The target is a DUF433 domain-containing protein from a Thermoleophilia bacterium.

Target sequence: MSNPLSLRLQGDALQRLWFQAKLAGMPPRTLAQRMLEEALRMAEHPEIRFSTGPTGRRATLRGCGLDVWEVVQVLRANSNDAAEVAASLEVPQQWIEACVAYYGAHPEEIDERLELERLEGERGLAAYQAGLDRLTG

Starting binder: SEEEVRREVLEEARRVARDPGFRENLKFILESPNPQEGIALLRARINQVLRRNGVDIADFARRNYVSDPSLSSRSAADSMLFALVDRLRREFER

Modelled complex:
Amino acid sequence: MSNPLSLRLQGDALQRLWFQAKLAGMPPRTLAQRMLEEALRMAEHPEIRFSTGPTGRRATLRGCGLDVWEVVQVLRANSNDAAEVAASLEVPQQWIEACVAYYGAHPEEIDERLELERLEGERGLAAYQAGLDRLTG
Amino acid sequence: SEEEVRREVLEEARRVARDPGFRENLKFILESPNPQEGIALLRARINQVLRRNGVDIADFARRNYVSDPSLSSRSAADSMLFALVDRLRREFER
């Protein structure tokens, strides 16, 4: 059972929320919930930020532009060896460990992203190979 | 400039090909059961270069490697990365 929280917003904060929600193309309640969740996650994971790109909202490392799912994928390709991955990506090992901690806390988010990337990768390979086949046909 | 970014991308791809783990698998990435895992390091390093230059990887791929407008942004980016793998394989087989 959830217990709703009611807040008195000061000044023009509600108006600013509605304006930002209109710009983002979503209901203001939805944007507020996302903003609060992301703020809580950033307090819990100080190395992590959130960005909007062509593929949606993404958890990213604050210092280098790597997405958390990208780091997890590199870990999987390298026997989950954080020190080796840090060397290969030329970043401090603590940033790799921060991605592992974020993944441990939010596995469904990262697993869903990894599955989407797997499917898109199959399409990308097929498109590349189809292009080569037309050049030879 | 776009030409300088293209040069930086190729230079970074060559640096990735010198990584011992990546180089060991380079010949087999396109035939592996998980080609997207095989390009994971390359994707991450190329994306770092492009982001430092303020360039989106899918936009870069569409301008320089992939003209098919029906591909999603992610598929276009990966198609470029597979083309880079093929190029790296040829360079390292001499």
């Amino acid at each position: 059972m959830s217990n709703p929280l009611s807040l008195r917003l000061q000044g023009d904060a509600l108006q600013r929320l509605w304006f930002q929600a209109k710009l983002a193309g979503m209901p203001p309640r939805t944007l507020a919930q996302r903003m609060l969740e992301e703020a809580l996650r950033m307090a819990e994971h100080p190395e992590i930020r959130f960005s909007t790109g062509p593929t949606g909202r993404r958890a990213t490392l604050r210092g280098c532009g790597l997405d958390v799912w990208e780091v997890v994928q590199v870990l999987r390709a390298n026997s989950n060896d954080a020190a080796e991955v840090a060397a290969s990506l030329e970043v401090p090992q603590q940033w790799i460990e921060a991605c592992v901690a974020y993944y441990g806390a939010h596995p469904e988010e990262i697993d869903e992203r990894l599955e989407l990337e797997r499917l898109e990768g199959e399409r990308g390979l097929a498109a590349y190979q189809a292009g080569l086949d037309r050049l030879t046909g | 400039s776009e030409e300088e970014v293209r040069r930086e991308v190729l230079e970074e791809a060559r640096r990735v090909a010198r990584d011992p783990g990546f180089r060991e698998n380079l010949k087999f990435i396109l035939e592996s059961p998980n080609p997207q895992e095989g390009i994971a390091l390359l994707r991450a390093r190329i994306n770092q270069v492009l982001r430092r230059n303020g360039v989106d990887i899918a936009d870069f791929a569409r301008r320089n490697y992939v003209s098919d407008p029906s591909l999603s942004s992610r598929s276009a980016a990966d198609s470029m990365l597979f083309a880079l793998v093929d190029r790296l394989r040829r360079e390292f087989e001499r």

However plausible they look, all structures and binding effects here are computed, not measured.

Before R43K/F82M goes on an order sheet, does it hurt binding? Prediction: yes, badly. In the binder's third helix, Arg43 packs against target Trp69 and hydrogen-bonds to Gln73; lysine trades both for a salt bridge to Glu117. In the fifth helix, Met82 keeps target Leu125 and Tyr128 but loses Gly124, which the flat phenylalanine ring covers. Either swap could be responsible, and the starting design remains the reference.

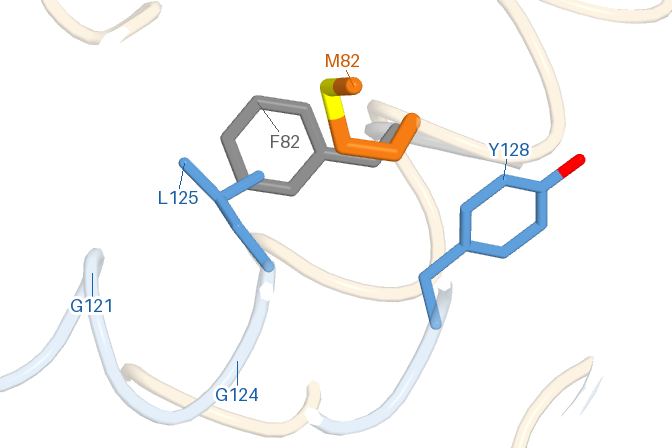
F82M near target Gly121, Gly124, Leu125 and Tyr128, with the old side chain gray, the new one orange and target residues blue. Dashes in these pictures mark polar contacts in a single prediction; the text follows the consensus of the predictions, so the two can differ.

Should Q36G/R45D be considered a downgrade from the reference? Prediction: no, a lateral move. Both sit in the binder's third helix. Position 36 leaves target Arg118 and Gly121, while position 45 gives up Ser88, Leu89 and a salt bridge to Glu90. New contacts elsewhere, including binder Asn34 against target Arg118, may compensate. The reference stays.

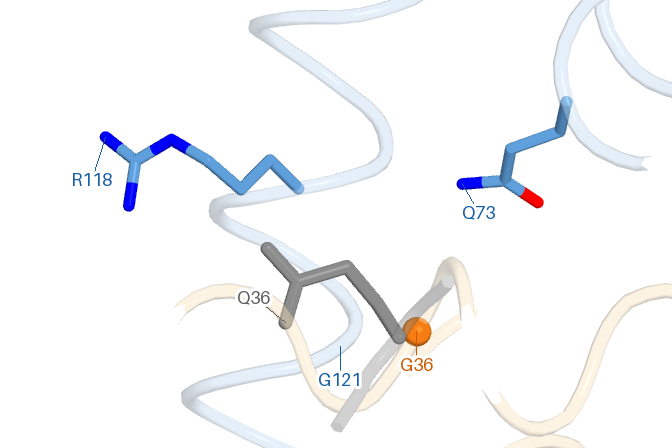
Q36G with target Gln73, Arg118 and Gly121.

Is E37Y/A83V a good idea or a bad one? Prediction: bad; binding drops. Binder Glu37 only grazes the target, whereas tyrosine rests against Gln73 and Arg76. Binder Val83 meets target Tyr128 just as alanine does. The contacts do not explain the loss, and neither swap is kept.

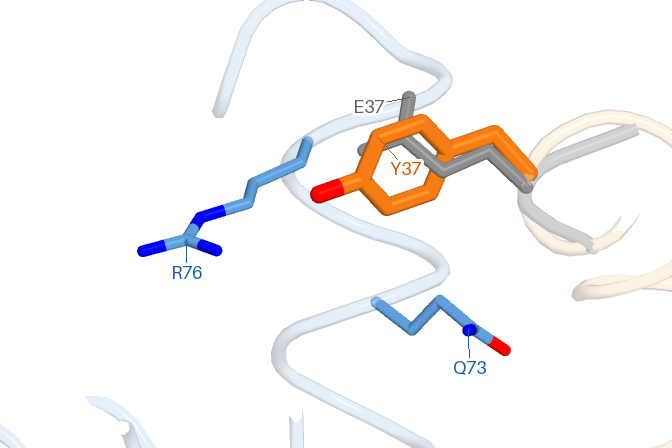
E37Y with target Gln73 and Arg76.

Where does F28H/N47S land relative to the reference? Prediction: above it. Binder loop position 28 has no lasting target contact either way, and the shorter Ser47 preserves asparagine's hydrogen bond to target Glu70. Nearby, binder Arg43 gains a salt bridge to Glu70 while losing its bond to Gln73, and binder Gln48 bonds to the backbone of target Leu89. The benefit may therefore be indirect. Both swaps enter the reference.

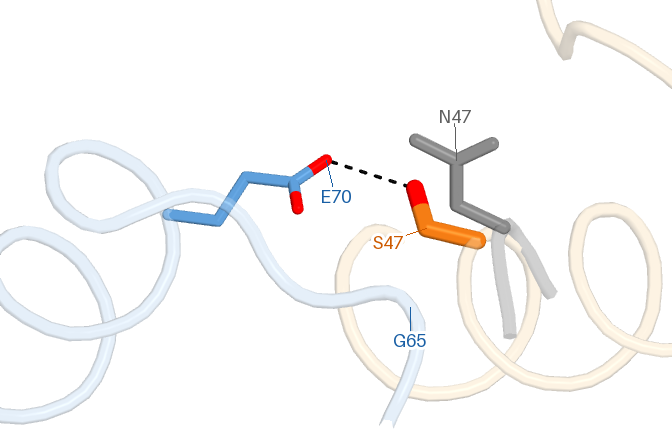
N47S with target Gly65 and Glu70.

If L30V were the only difference, would binding remain the same? Prediction: yes, about the same. This binder loop residue goes from brushing target Leu125 to packing against it, while binder Phe82 loses target Gly124. The changes may offset each other, and Leu30 stays.

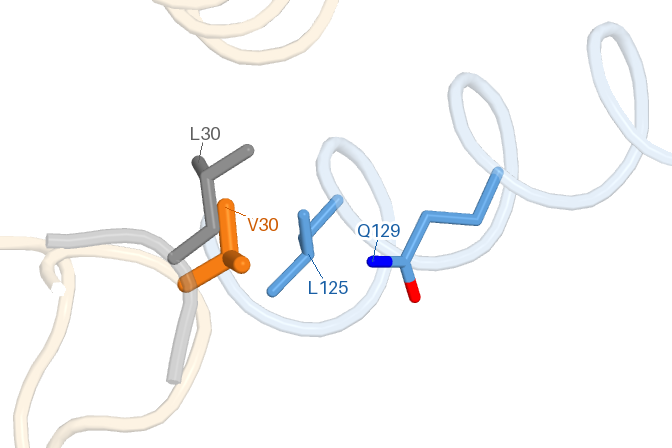
L30V with target Leu125 and Gln129.

Gain, loss or no change from A40E/A83V? Prediction: a large loss. Binder Ala40 sits against Gln73 and Val74 on a target helix. Glutamate also reaches Ala77, but brings bulk and charge to a partly nonpolar patch, and binder Arg43 loses its salt bridge to target Glu70. Binder Val83 still touches target Tyr128 and may share the blame. Both are dropped.

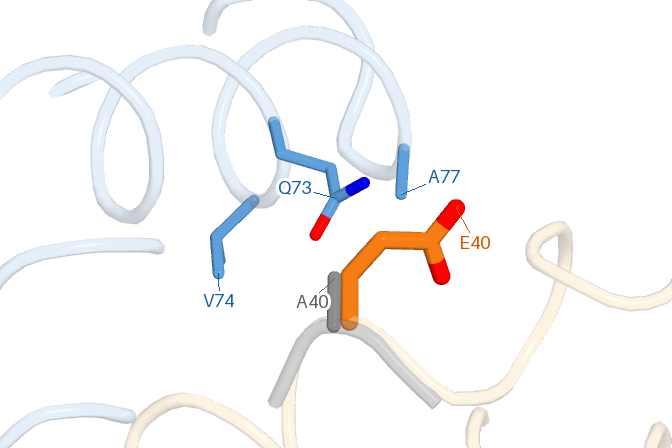
A40E with target Gln73, Val74 and Ala77.

Does Q48I hurt binding? Prediction: no, it helps. Binder Gln48 packs against Leu66 in a target loop and hydrogen-bonds to the Leu89 backbone. Isoleucine gives up that bond but touches both Cys64 and Leu66, suggesting that this spot values hydrophobic packing more. Ile48 joins the reference.

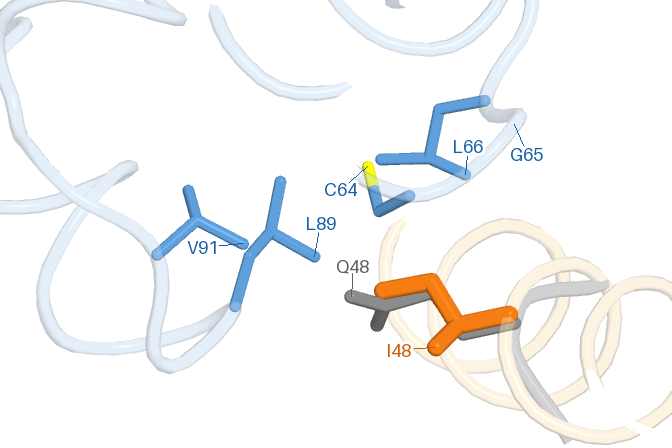
Q48I with target Cys64, Gly65, Leu66, Leu89 and Val91.

Is A40V a downgrade from the reference? Prediction: yes. Valine meets the same target residues as alanine, Gln73 and Val74, while binder Arg43 stops packing against target Glu70. Contacts gained elsewhere do not rescue it. Since even an uncharged enlargement costs something, space at binder position 40 is probably tight. Alanine stays.

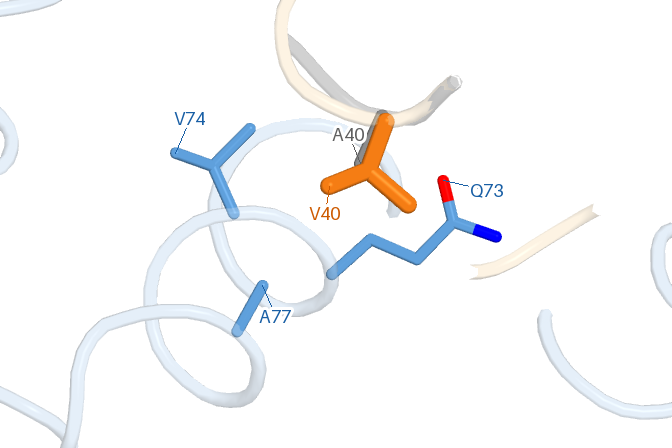
A40V with target Gln73, Val74 and Ala77.

Good idea or bad idea: Q36E/I48Q? Prediction: bad; affinity falls. Binder Glu36 keeps target Arg118 but loses Gly121 and a hydrogen bond to the Glu117 backbone. Returning binder position 48 to glutamine forfeits target Cys64. That reversal of a helpful swap plausibly contributes, though Glu36 may too. The reference is unchanged.

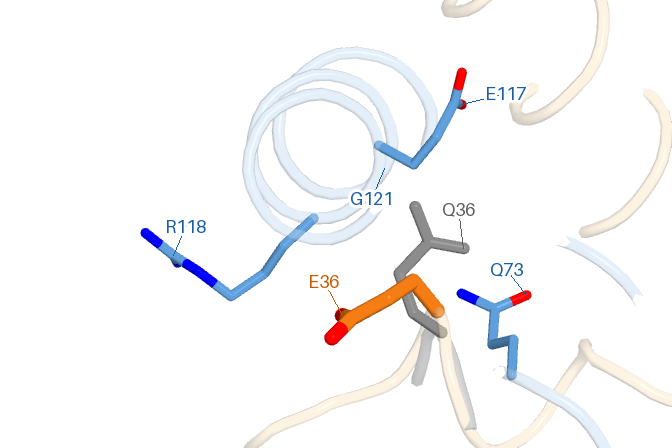
Q36E with target Gln73, Glu117, Arg118 and Gly121.

Where does L30A land? Prediction: on par with the reference. Binder Leu30 only skims target Leu125, Tyr128 and Gln129, and alanine still skims Leu125 and Gln129. With valine also neutral, this position appears peripheral. Leucine is retained.

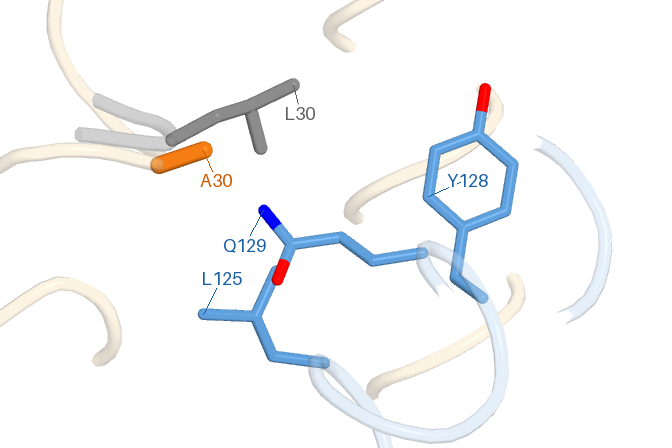
L30A with target Leu125, Tyr128 and Gln129.

With R43E/D78Y as the only difference, would binding hold steady? Prediction: no, it would increase. Binder Asp78 lies close to target Glu117, where like charges repel. Tyrosine hydrogen-bonds to Glu117 instead and packs along Glu117, Glu120 and Gly121. Binder Glu43 still rests against target Trp69 and Glu70, but replaces the Glu70 salt bridge with a like-charge pairing. The chemistry points to Tyr78 as the likelier source of the gain, though neither swap is tested alone. Both enter the reference.

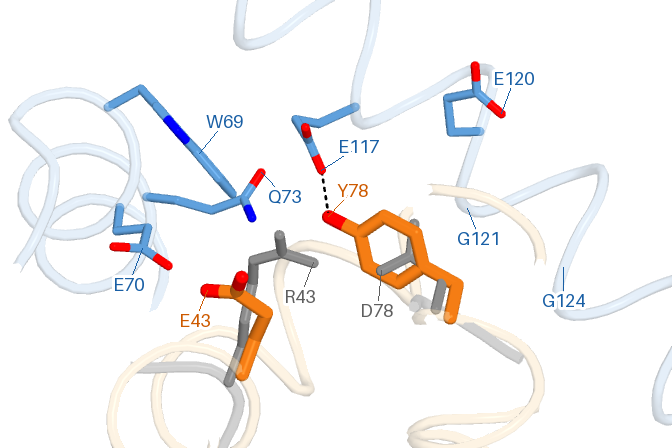
D78Y and R43E with target Trp69, Glu70, Gln73, Glu117, Glu120, Gly121 and Gly124.

Gain, loss or no change from S72W/A83R? Prediction: a loss. Binder Ser72, in a loop, hydrogen-bonds to target Glu120; tryptophan makes only glancing contact there, and binder Ser75 loses its bond to the Glu120 backbone. Binder Arg83 keeps alanine's contact with target Tyr128. Weaker polar anchoring is a plausible cause, and the pair is discarded.

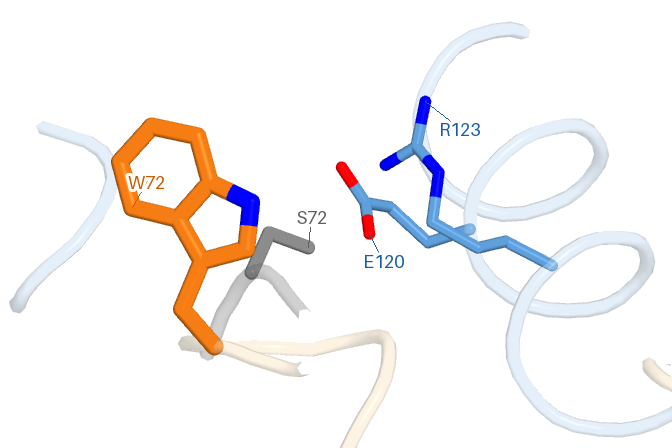
S72W with target Glu120 and Arg123.

Would E43Q/S75L harm binding? Prediction: yes, severely, and the model finds no reliable bound arrangement. In the reference, binder Glu43 lies against target Trp69 and Glu70, and Ser75 in the fifth helix hydrogen-bonds to both the side chain and backbone of target Glu120. Leucine is bulkier and lacks a hydroxyl, making it the likelier culprit, but there are no trustworthy new contacts to check. The reference stands.

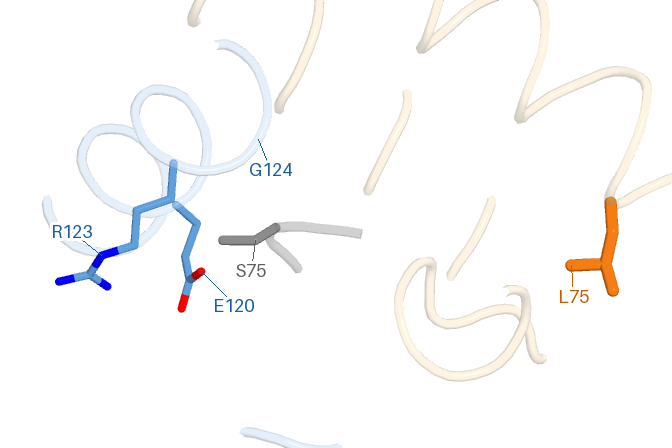
S75L with target Glu120, Arg123 and Gly124, the variant laid onto the earlier design's pose.

Should R62E/S79L count as a downgrade? Prediction: yes, a steep one. Position 62, in the binder's fourth helix, has no persistent target contact with either residue. Binder Ser79 nestles against target Gly124, whereas leucine loses touch with the target, and contacts with target Ser88, Arg76 and Trp69 also disappear. Leucine may be too large for so close an approach, although the charge reversal could matter too. Neither is kept.

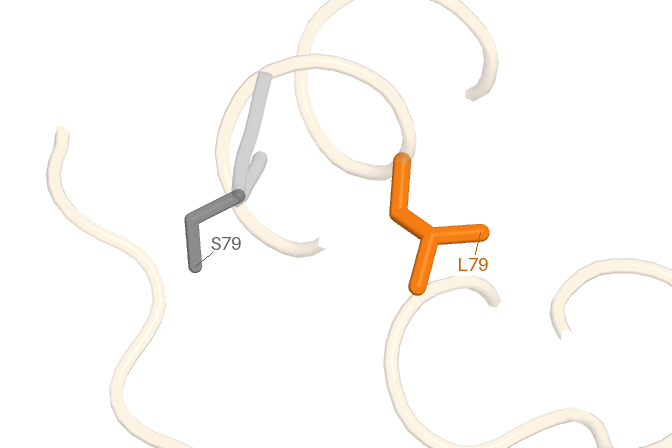
S79L with the old binder laid onto the new pose and no target residue close enough to draw.

Is R51L/F82Y good or bad for binding? Prediction: neither; it holds steady. Binder Leu51 packs against target Gly65, surrendering arginine's backbone hydrogen bond there and its salt bridges to Asp67 and Glu70. It also removes a positive charge near target Arg58, which may offset the cost. Binder Tyr82 keeps target Gly124, Leu125 and Tyr128 but loses Gly121. The reference stays.

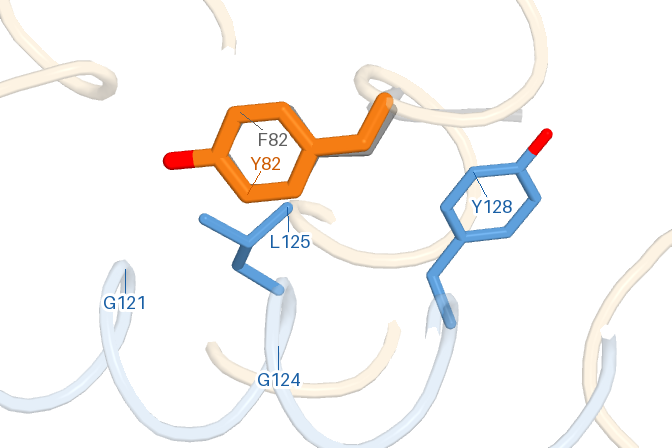
F82Y with target Gly121, Gly124, Leu125 and Tyr128.

Where does Q36M/F82Y land against the reference? Prediction: level with it. Binder Met36 adds target Glu117 to glutamine's contact with Arg118. Binder Tyr82 holds target Leu125 and Tyr128 but leaves both glycines. Tyrosine seems tolerated here, with no sign of an advantage, and the pair is not adopted.

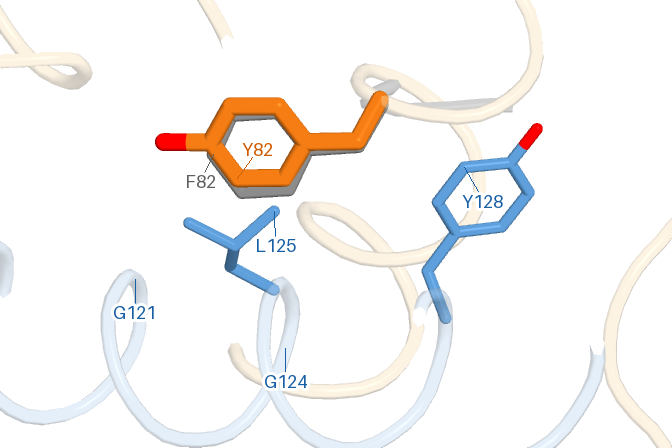
F82Y, from the Q36M/F82Y variant, with target Gly121, Gly124, Leu125 and Tyr128.

The best design carries F28H/R43E/N47S/Q48I/D78Y. It is predicted to bind far better than the start, with a confidently modelled interface.

Final binder: SEEEVRREVLEEARRVARDPGFRENLKHILESPNPQEGIALLEARISIVLRRNGVDIADFARRNYVSDPSLSSRSAAYSMLFALVDRLRREFER

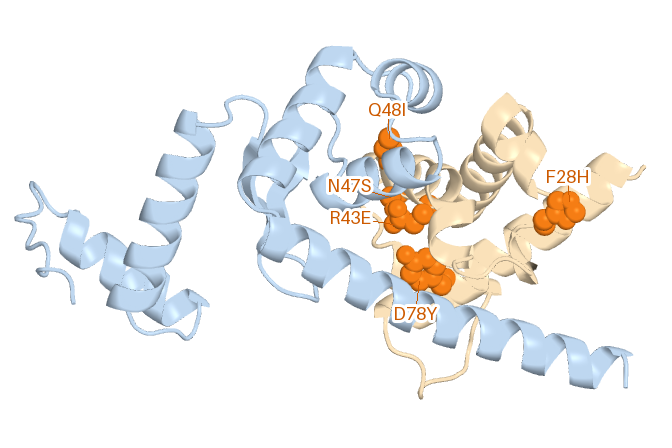
The final complex, with the target pale blue, the binder pale orange and side chains that differ from the start as orange spheres.

The predictions favor a binder that engages this target mainly through two helices. On the binder's third helix, the clearest lessons come from single swaps: hydrophobic isoleucine at 48 beside target Leu66, and small alanine at 40 against target Gln73 and Val74. Binder Ser47 supplies a hydrogen bond to target Glu70, while position 43 packs against Trp69 and Glu70 without needing a positive charge.

In and just before the binder's fifth helix, the evidence comes from paired swaps and is less certain. It favors serines at 72 and 75 to bond with target Glu120, a small residue at 79 facing Gly124, tyrosine at 78 along Glu117 to Gly121, and an aromatic ring at 82 over Leu125 and Tyr128. Alanine is the safest choice at binder position 83, since every variant enlarging it fares worse.

Binder positions 30 and 36 look more forgiving, and the salt bridges from binder Arg45 and Arg51 can each be lost in a paired swap without a net predicted cost. Above all, the predictions argue against adding bulk where the binder's alanines and serines already sit close to the target.